The starting design is a 121-residue nanobody that sits against a largely helical patch of its target, a bacterial carrier domain-containing protein.

Target sequence: MKDKVIEILKDNRPDIDDVENAELVEDGLLDSFDIVTLVSEFDKAFGISIDGADITPDNFNTVEAIVEMLKKNGAK

Starting nanobody: QVQLQESGGGLVQAGGSLRLSCTTSGFTPGLYVNSWFRQAPGEEREFVGAIISIGPFTDYADSVKGRFTISRDNAKNTFYLQMNSLKTEDTAVYYCARAVPTARGHHEYVWGQGTQVTVSS

Folding the sequences together gives this model.
């Protein structure tokens, strides 16, 4: 799961260096447009529908937070 | 077809506050971004801030952080821009927009007509 999340992040934003160690939201690396795209890509990749209430700055701030949010929404 | 209409623009003194509204009509499936942009005479249109269609995610341009707040009322099909501590450099035509992702890294925009905000010293 984590490797797939990193792959999707790099495909969406190839300009972000060292994505797996970044504070993606806190450091301003992802914006609202990125989040909407990423949710669509994650829904497709994992066959899920992410709950809108889980689309928060905290849940997208790190790769680890994204992974935990995806597990909560039924990703394996 | 989605339509957006701004309201609430006007003349305000520096240090003052103003609230813009964007009333939307039409259906957009999935997640999308509701946003505010502005354009001063002779300048490029610049991003002000955005809120995603569902959930609490917002972001703002550095020039307005801490002074401007975006909110929404989905029951009224309206999102807002609360502008506080206004400066003369905030003078511009303000546009609301809806952005829908179409392909990786690409979005389609639907724009409102714009509302003038003038900040006098």
């Amino acid at each position: 799961m984590k490797d797939k999340v990193i792959e999707i992040l790099k495909d969406n934003r190839p300009d972000i260096d060292d994505v797996e160690n970044a504070e993606l939201v806190e450091d301003g690396l992802l914006d609202s447009f990125d989040i909407v795209t990423l949710v669509s890509e994650f829904d497709k990749a994992f066959g899920i529908s992410i709950d809108g209430a889980d689309i928060t700055p905290d849940n997208f701030n790190t790769v680890e937070a994204i992974v935990e949010m995806l597990k909560k929404n039924g990703a394996k | 077809q989605v339509q957006l209409q701004e309201s609430g623009g006007g003349l305000v003194q520096a240090g003052g506050s103003l609230r813009l509204s964007c009333t939307t009509s039409g259906f957009t499936p999935g997640l999308y971004v509701n946003s505010w942009f502005r354009q001063a005479p002779g300048e490029e249109r610049e991003f002000v801030g955005a809120i995603i269609s569902i959930g609490p995610f917002t972001d703002y341009a550095d020039s307005v952080k801490g002074r401007f707040t975006i909110s929404r009322d989905n029951a009224k099909n309206t999102f807002y821009l609360q502008m506080n501590s206004l400066k003369t450099e905030d003078t511009a035509v303000y546009y609301c927009a809806r952005a829908v992702p179409t392909a990786r890294g690409h979005h389609e925009y639907v724009w409102g007509q714009g509302t003038q905000v003038t900040v006098s010293s």

Residues are numbered sequentially along each chain, not by an antibody scheme. The nanobody surrounds target F33 with V33 from CDR1, F47 from the framework, and A99, H107 and Y109 from CDR3. Its L31, V33, I52 and P101 meet target V36, while CDR2 also covers the stretches around target S32 and I55.

All structures and effects on binding here are computed predictions, not measurements. Each variant is built on the best design so far, and a swap is carried forward only where I say so.

## Variant 1: F57P

Compared with the starting design, the binder carrying F57P shows a loss of predicted affinity. In CDR2, F57 rests against target V25, D31, S32, I35 and P57. With proline there, no reliable pose emerges. Losing the broad ring and constraining the backbone could both contribute.

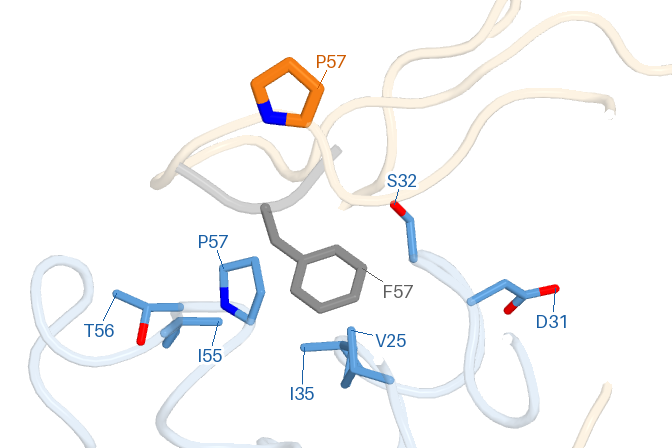
F57P laid onto the earlier pose near target V25, I35 and P57, with the old side chain gray, the new one orange and target residues blue. Dashes in these pictures mark polar contacts in a single prediction; some don't hold up in repeat predictions, and the text doesn't count them.

## Variant 2: D59H

The way I read the prediction, D59H is a loss for binding. D59 in CDR2 hydrogen-bonds to the backbone and side chain of target S32, though it lies near the like charge of target D31. Histidine keeps only the D31 contact, and binder I52 loses touch with target I55. Removing the repulsion apparently does not make up for a poorer fit.

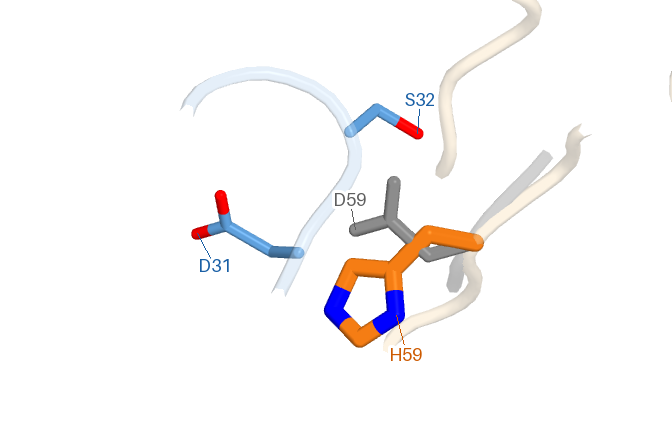
D59H beside target D31 and S32.

## Variant 3: F57R

It seems from the modelling that the F57R variant binds far less strongly than the best design so far. Its placement is too uncertain to read contacts from. Arginine is large, but its flexible, charged side chain is probably a poor substitute for a flat ring against target V25, I35 and P57.

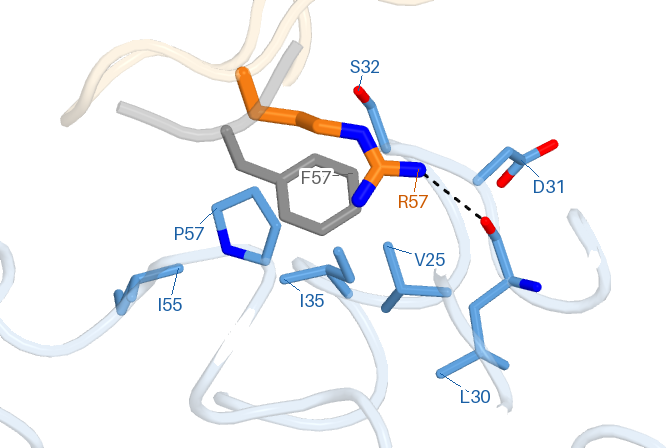
F57R among target residues including V25, D31, I35 and P57.

## Variant 4: G55P

The prediction places G55P far below the best design so far. G55 in CDR2 only grazes target G52 and I55, and the proline version finds no convincing pose. Proline restricts backbone angles and lacks an amide hydrogen, so it may disturb the loop that presents binder I52 and F57.

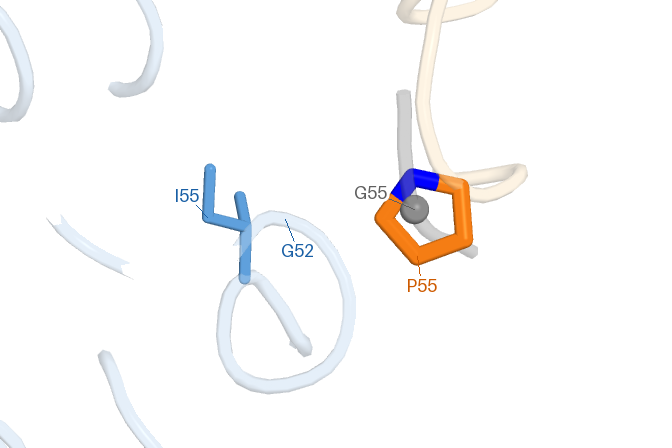
G55P beside target G52 and I55.

## Variant 5: R104H

Swapping in R104H is expected to leave an about equally good binder. Neither arginine nor histidine makes a lasting target contact from this CDR3 position, which plausibly explains the indifference.

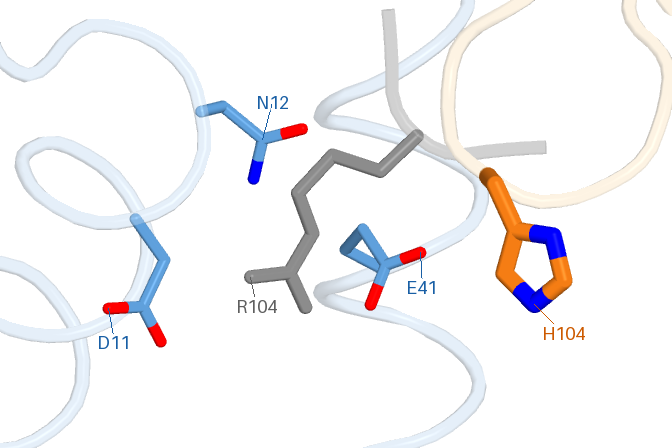
R104H with target D11, N12 and E41.

## Variant 6: R104L

Relative to the best design so far, R104L shows essentially no change in predicted affinity. Leucine, like the arginine it replaces, finds no consistent partner on the target. A hydrophobic side chain generally earns little without a surface to bury against.

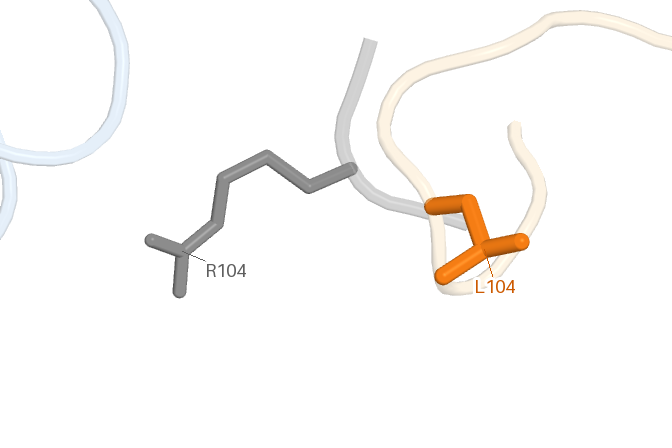
R104L with the old binder laid onto the new pose and no target residue close enough to draw.

## Variant 7: I52H

As I see it, I52H is a large predicted loss for binding. I52 in CDR2 nestles against target S32, V36 and I55, and histidine leaves the complex without a dependable pose. A polar ring probably suits this mostly greasy spot much less than a branched hydrocarbon does.

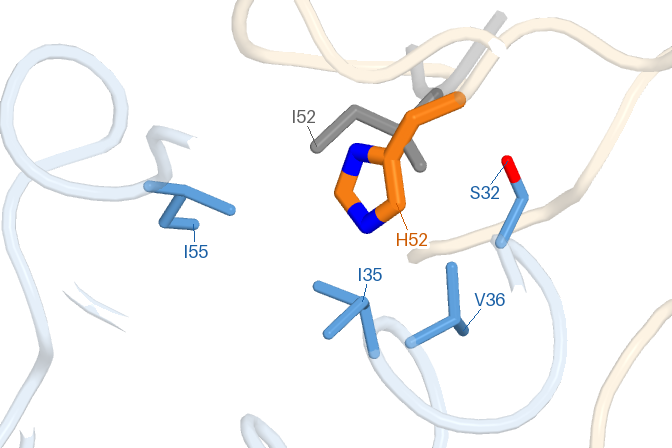
I52H among target S32, I35, V36 and I55.

## Variant 8: F57D

The F57D variant appears, in the model, to bind far more weakly than the best design so far. Again no trustworthy pose remains once the ring is gone. Aspartate would put a negative charge near target D31, but positive arginine also fares badly, so the shared problem is more likely lost nonpolar packing.

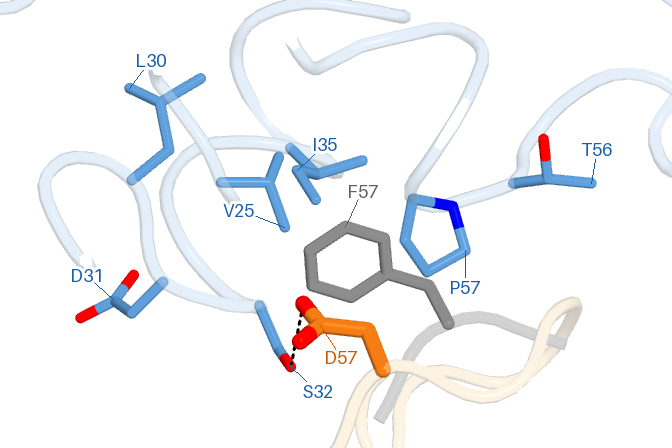
F57D near target V25, D31, I35 and P57.

## Variant 9: G105Y

Modelling puts G105Y about level with the best design so far. G105 in CDR3 has no regular target contact, whereas tyrosine lies against target D11 and N12 and hydrogen-bonds to their backbone. The contacts alone do not explain why this brings no benefit. Perhaps displacing water and ordering the loop cost as much as the new bonds return.

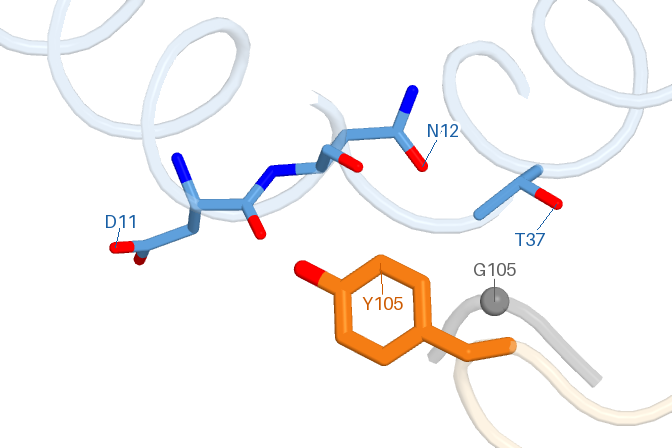
G105Y with target D11, N12 and T37.

## Variant 10: D59M

Putting in D59M is predicted to leave binding about as strong as before. Methionine still touches target D31, but sheds both the charge repulsion and the hydrogen bonds to target S32. Nearby packing shifts too: binder I52, P56 and F57 pick up target I35, A53 and I55 respectively, while binder L31 loses target I55 and binder I52 loses target S32 and I55. These trades may balance in a way they do not for histidine.

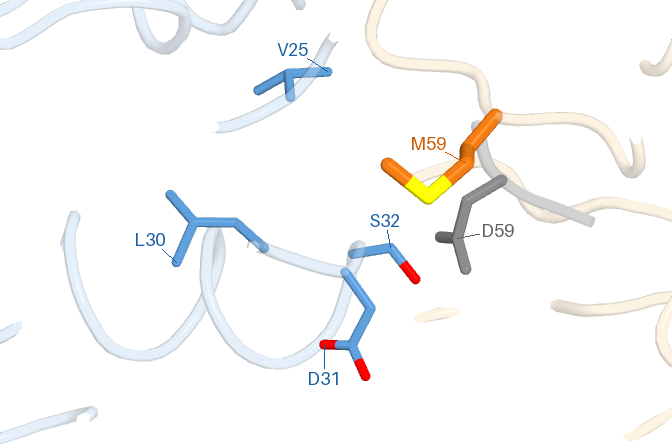
D59M near target V25, L30, D31 and S32.

## Variant 11: G55A

In comparison to the best design so far, the binder carrying G55A shows a large gain in predicted affinity. Where glycine only brushes the surface, alanine settles against target I55. Binder I52 trades target I55 for I35, binder P56 reaches target A53, and binder H107 gains a hydrogen bond to the backbone of target F33, although binder F57 loses target D31.

The added methyl may fill a small gap and steady CDR2 without the severe constraint of proline. G55A is carried forward.

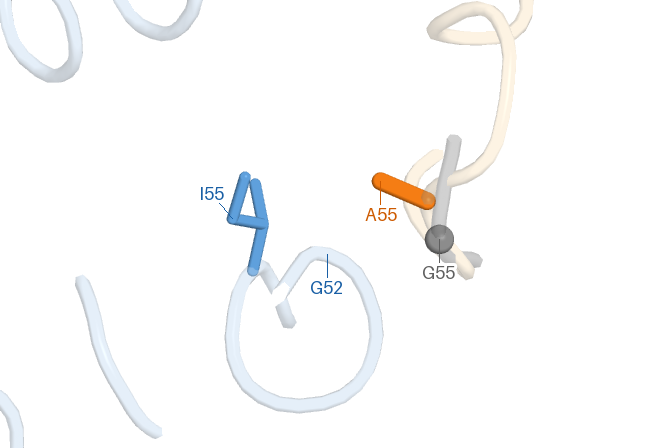
G55A beside target G52 and I55.

## Variant 12: L31V

My reading of the model is that L31V is a large loss for binding. L31 in CDR1 spans target V36, V39 and I55, but the shorter valine reaches only V36. Target F33 also loses its contact with binder F47 and its hydrogen bond with binder H107. Both side chains are hydrophobic, so reach and shape seem to be what matter.

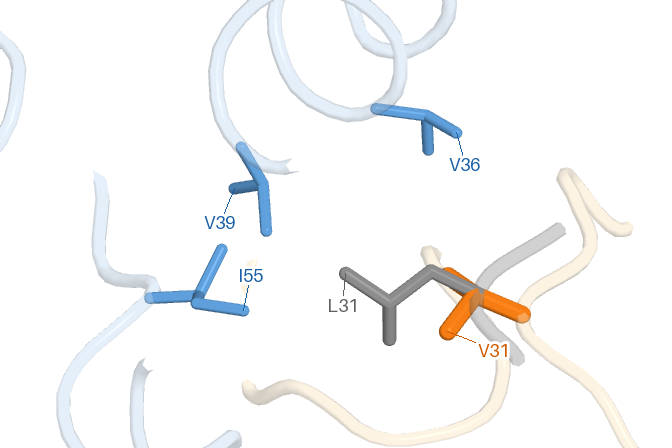
L31V facing target V36, V39 and I55.

## Variant 13: D59H with A55 in place

It seems that D59H, now added to the G55A design, gives far weaker predicted binding than G55A alone. Histidine again touches target D31 and forfeits aspartate's hydrogen bonds to target S32. Since methionine gives up those bonds without penalty in the starting design, I suspect that the rigid ring fails to offer anything in their place.

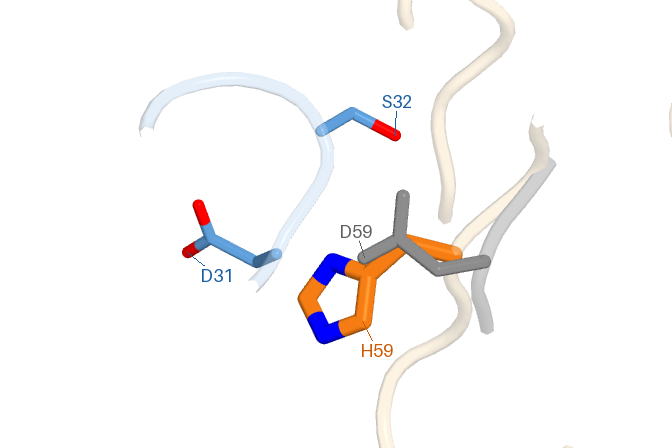
D59H in the G55A design, beside target D31 and S32.

## Variant 14: I54K

Computed binding places I54K above the best design so far. In CDR2, I54 now only skims target G52, and lysine makes similarly glancing contact with target G52 and A53. That hardly explains the gain. Lysine may be more comfortable in water at the rim of the interface, or favored by the target's overall negative charge. I54K is kept alongside G55A.

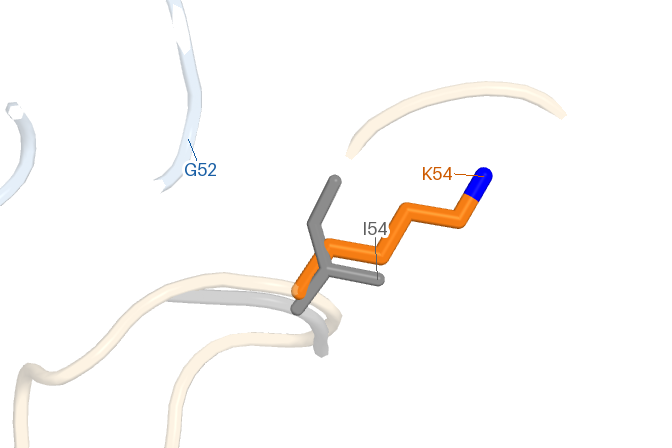
I54K beside target G52.

## Variant 15: H107F

Swapping in H107F is predicted to make the nanobody a stronger binder. H107 in CDR3 leans on target F33, and phenylalanine keeps that contact while extending to target V36. Elsewhere, binder F57 gains target I55 and binder R104 meets target E41. A fully nonpolar ring probably matches the hydrophobic face of this helix better. H107F joins I54K and G55A.

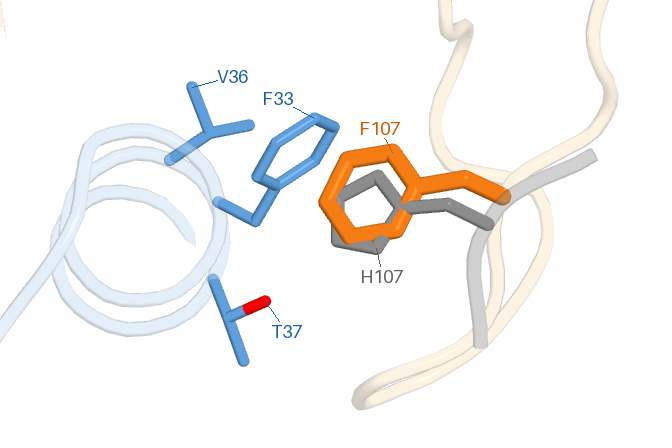
H107F against target F33, V36 and T37.

## Variant 16: F57I

Set against the best design so far, F57I shows a large drop in predicted affinity. Isoleucine retains the contacts with target I35, I55, T56 and P57, but misses V25 and S32. Binder P56 also parts from target A53, and binder R104 from target E41. Hydrophobicity alone appears insufficient here: the site seems to need the breadth of the aromatic ring.

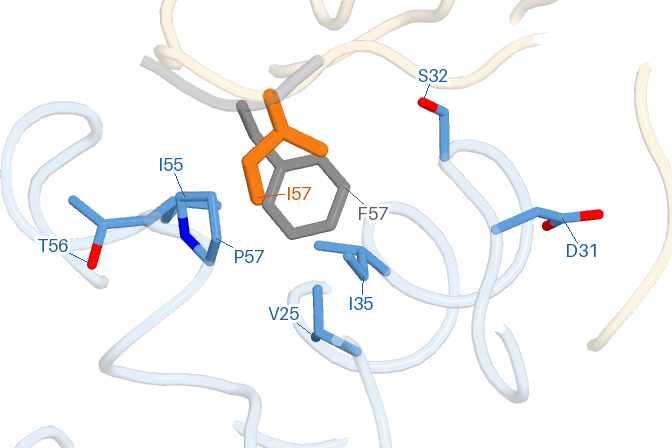
F57I among target residues including V25, S32, I35 and P57.

## Variant 17: H106E

The way I see the prediction, H106E is a non-event for binding. Although this CDR3 position adjoins binder F107, neither histidine nor glutamate engages the target consistently. The new charge presumably stays in water.

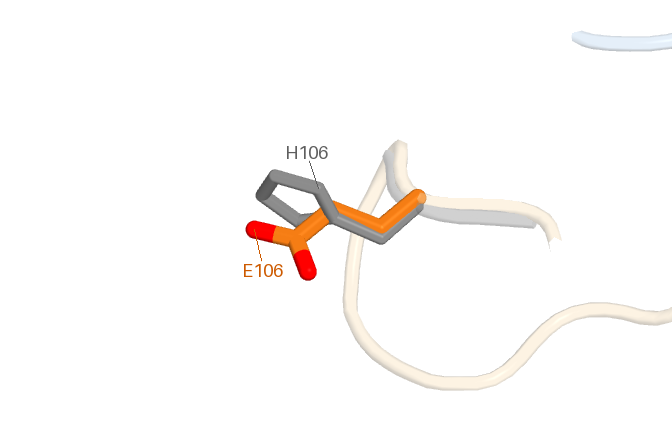
H106E, with no target residue near enough to be drawn.

## Variant 18: P101L

The modelled P101L variant seems to bind about as strongly as the best design so far. P101 in CDR3 sits against target V36, while leucine lightly brushes target V36, T37 and S40. Binder F57 loses target I55 and binder R104 loses target E41, which suggests that those contacts contribute little.

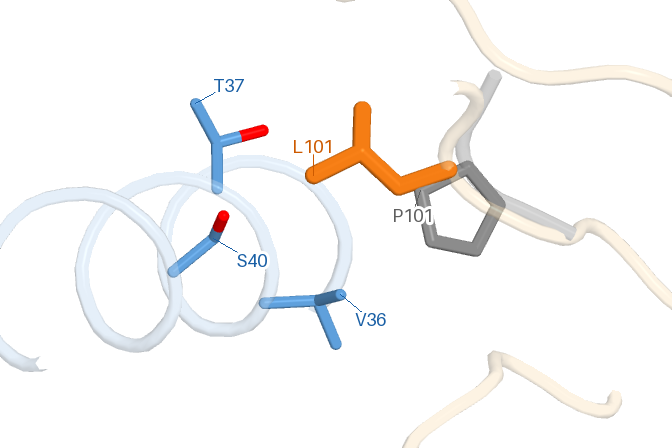
P101L near target V36, T37 and S40.

## What this target wants

The best design overall carries I54K, G55A and H107F. It is predicted to bind far better than the start, and its interface is modelled with confidence.

Final nanobody: QVQLQESGGGLVQAGGSLRLSCTTSGFTPGLYVNSWFRQAPGEEREFVGAIISKAPFTDYADSVKGRFTISRDNAKNTFYLQMNSLKTEDTAVYYCARAVPTARGHFEYVWGQGTQVTVSS

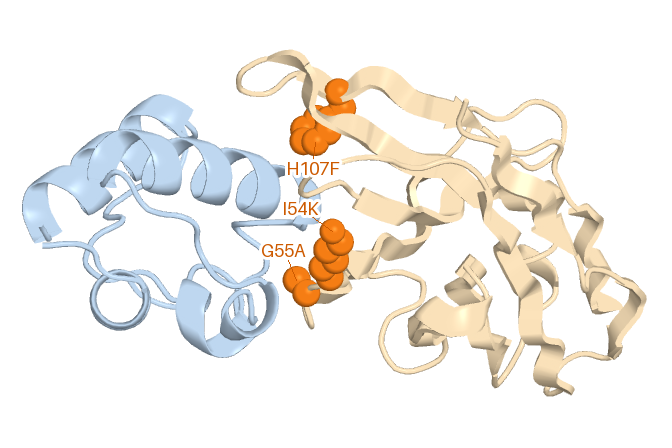
The whole final complex, with the target pale blue, the binder pale orange and the side chains from I54K, G55A and H107F as orange spheres.

The predictions favor close-fitting nonpolar cover over target F33, I35, V36 and I55. On the binder, that means the broad ring of F57, the reach of L31 and the branched hydrocarbon of I52, with a small alanine at 55. Phenylalanine is preferred to histidine at 107, where it joins binder V33, F47, A99 and Y109, none of them varied here, around target F33.

Among the binder's polar positions, lysine is favored over isoleucine at 54, and D59 supplies hydrogen bonds to target S32, though methionine is tolerated there in the starting design. The swaps tried at binder positions 101, 104, 105 and 106 make little difference. What the predictions advise against in the binder is replacing the ring at 57, shortening L31, putting proline at 55, or placing histidine at 52 or 59.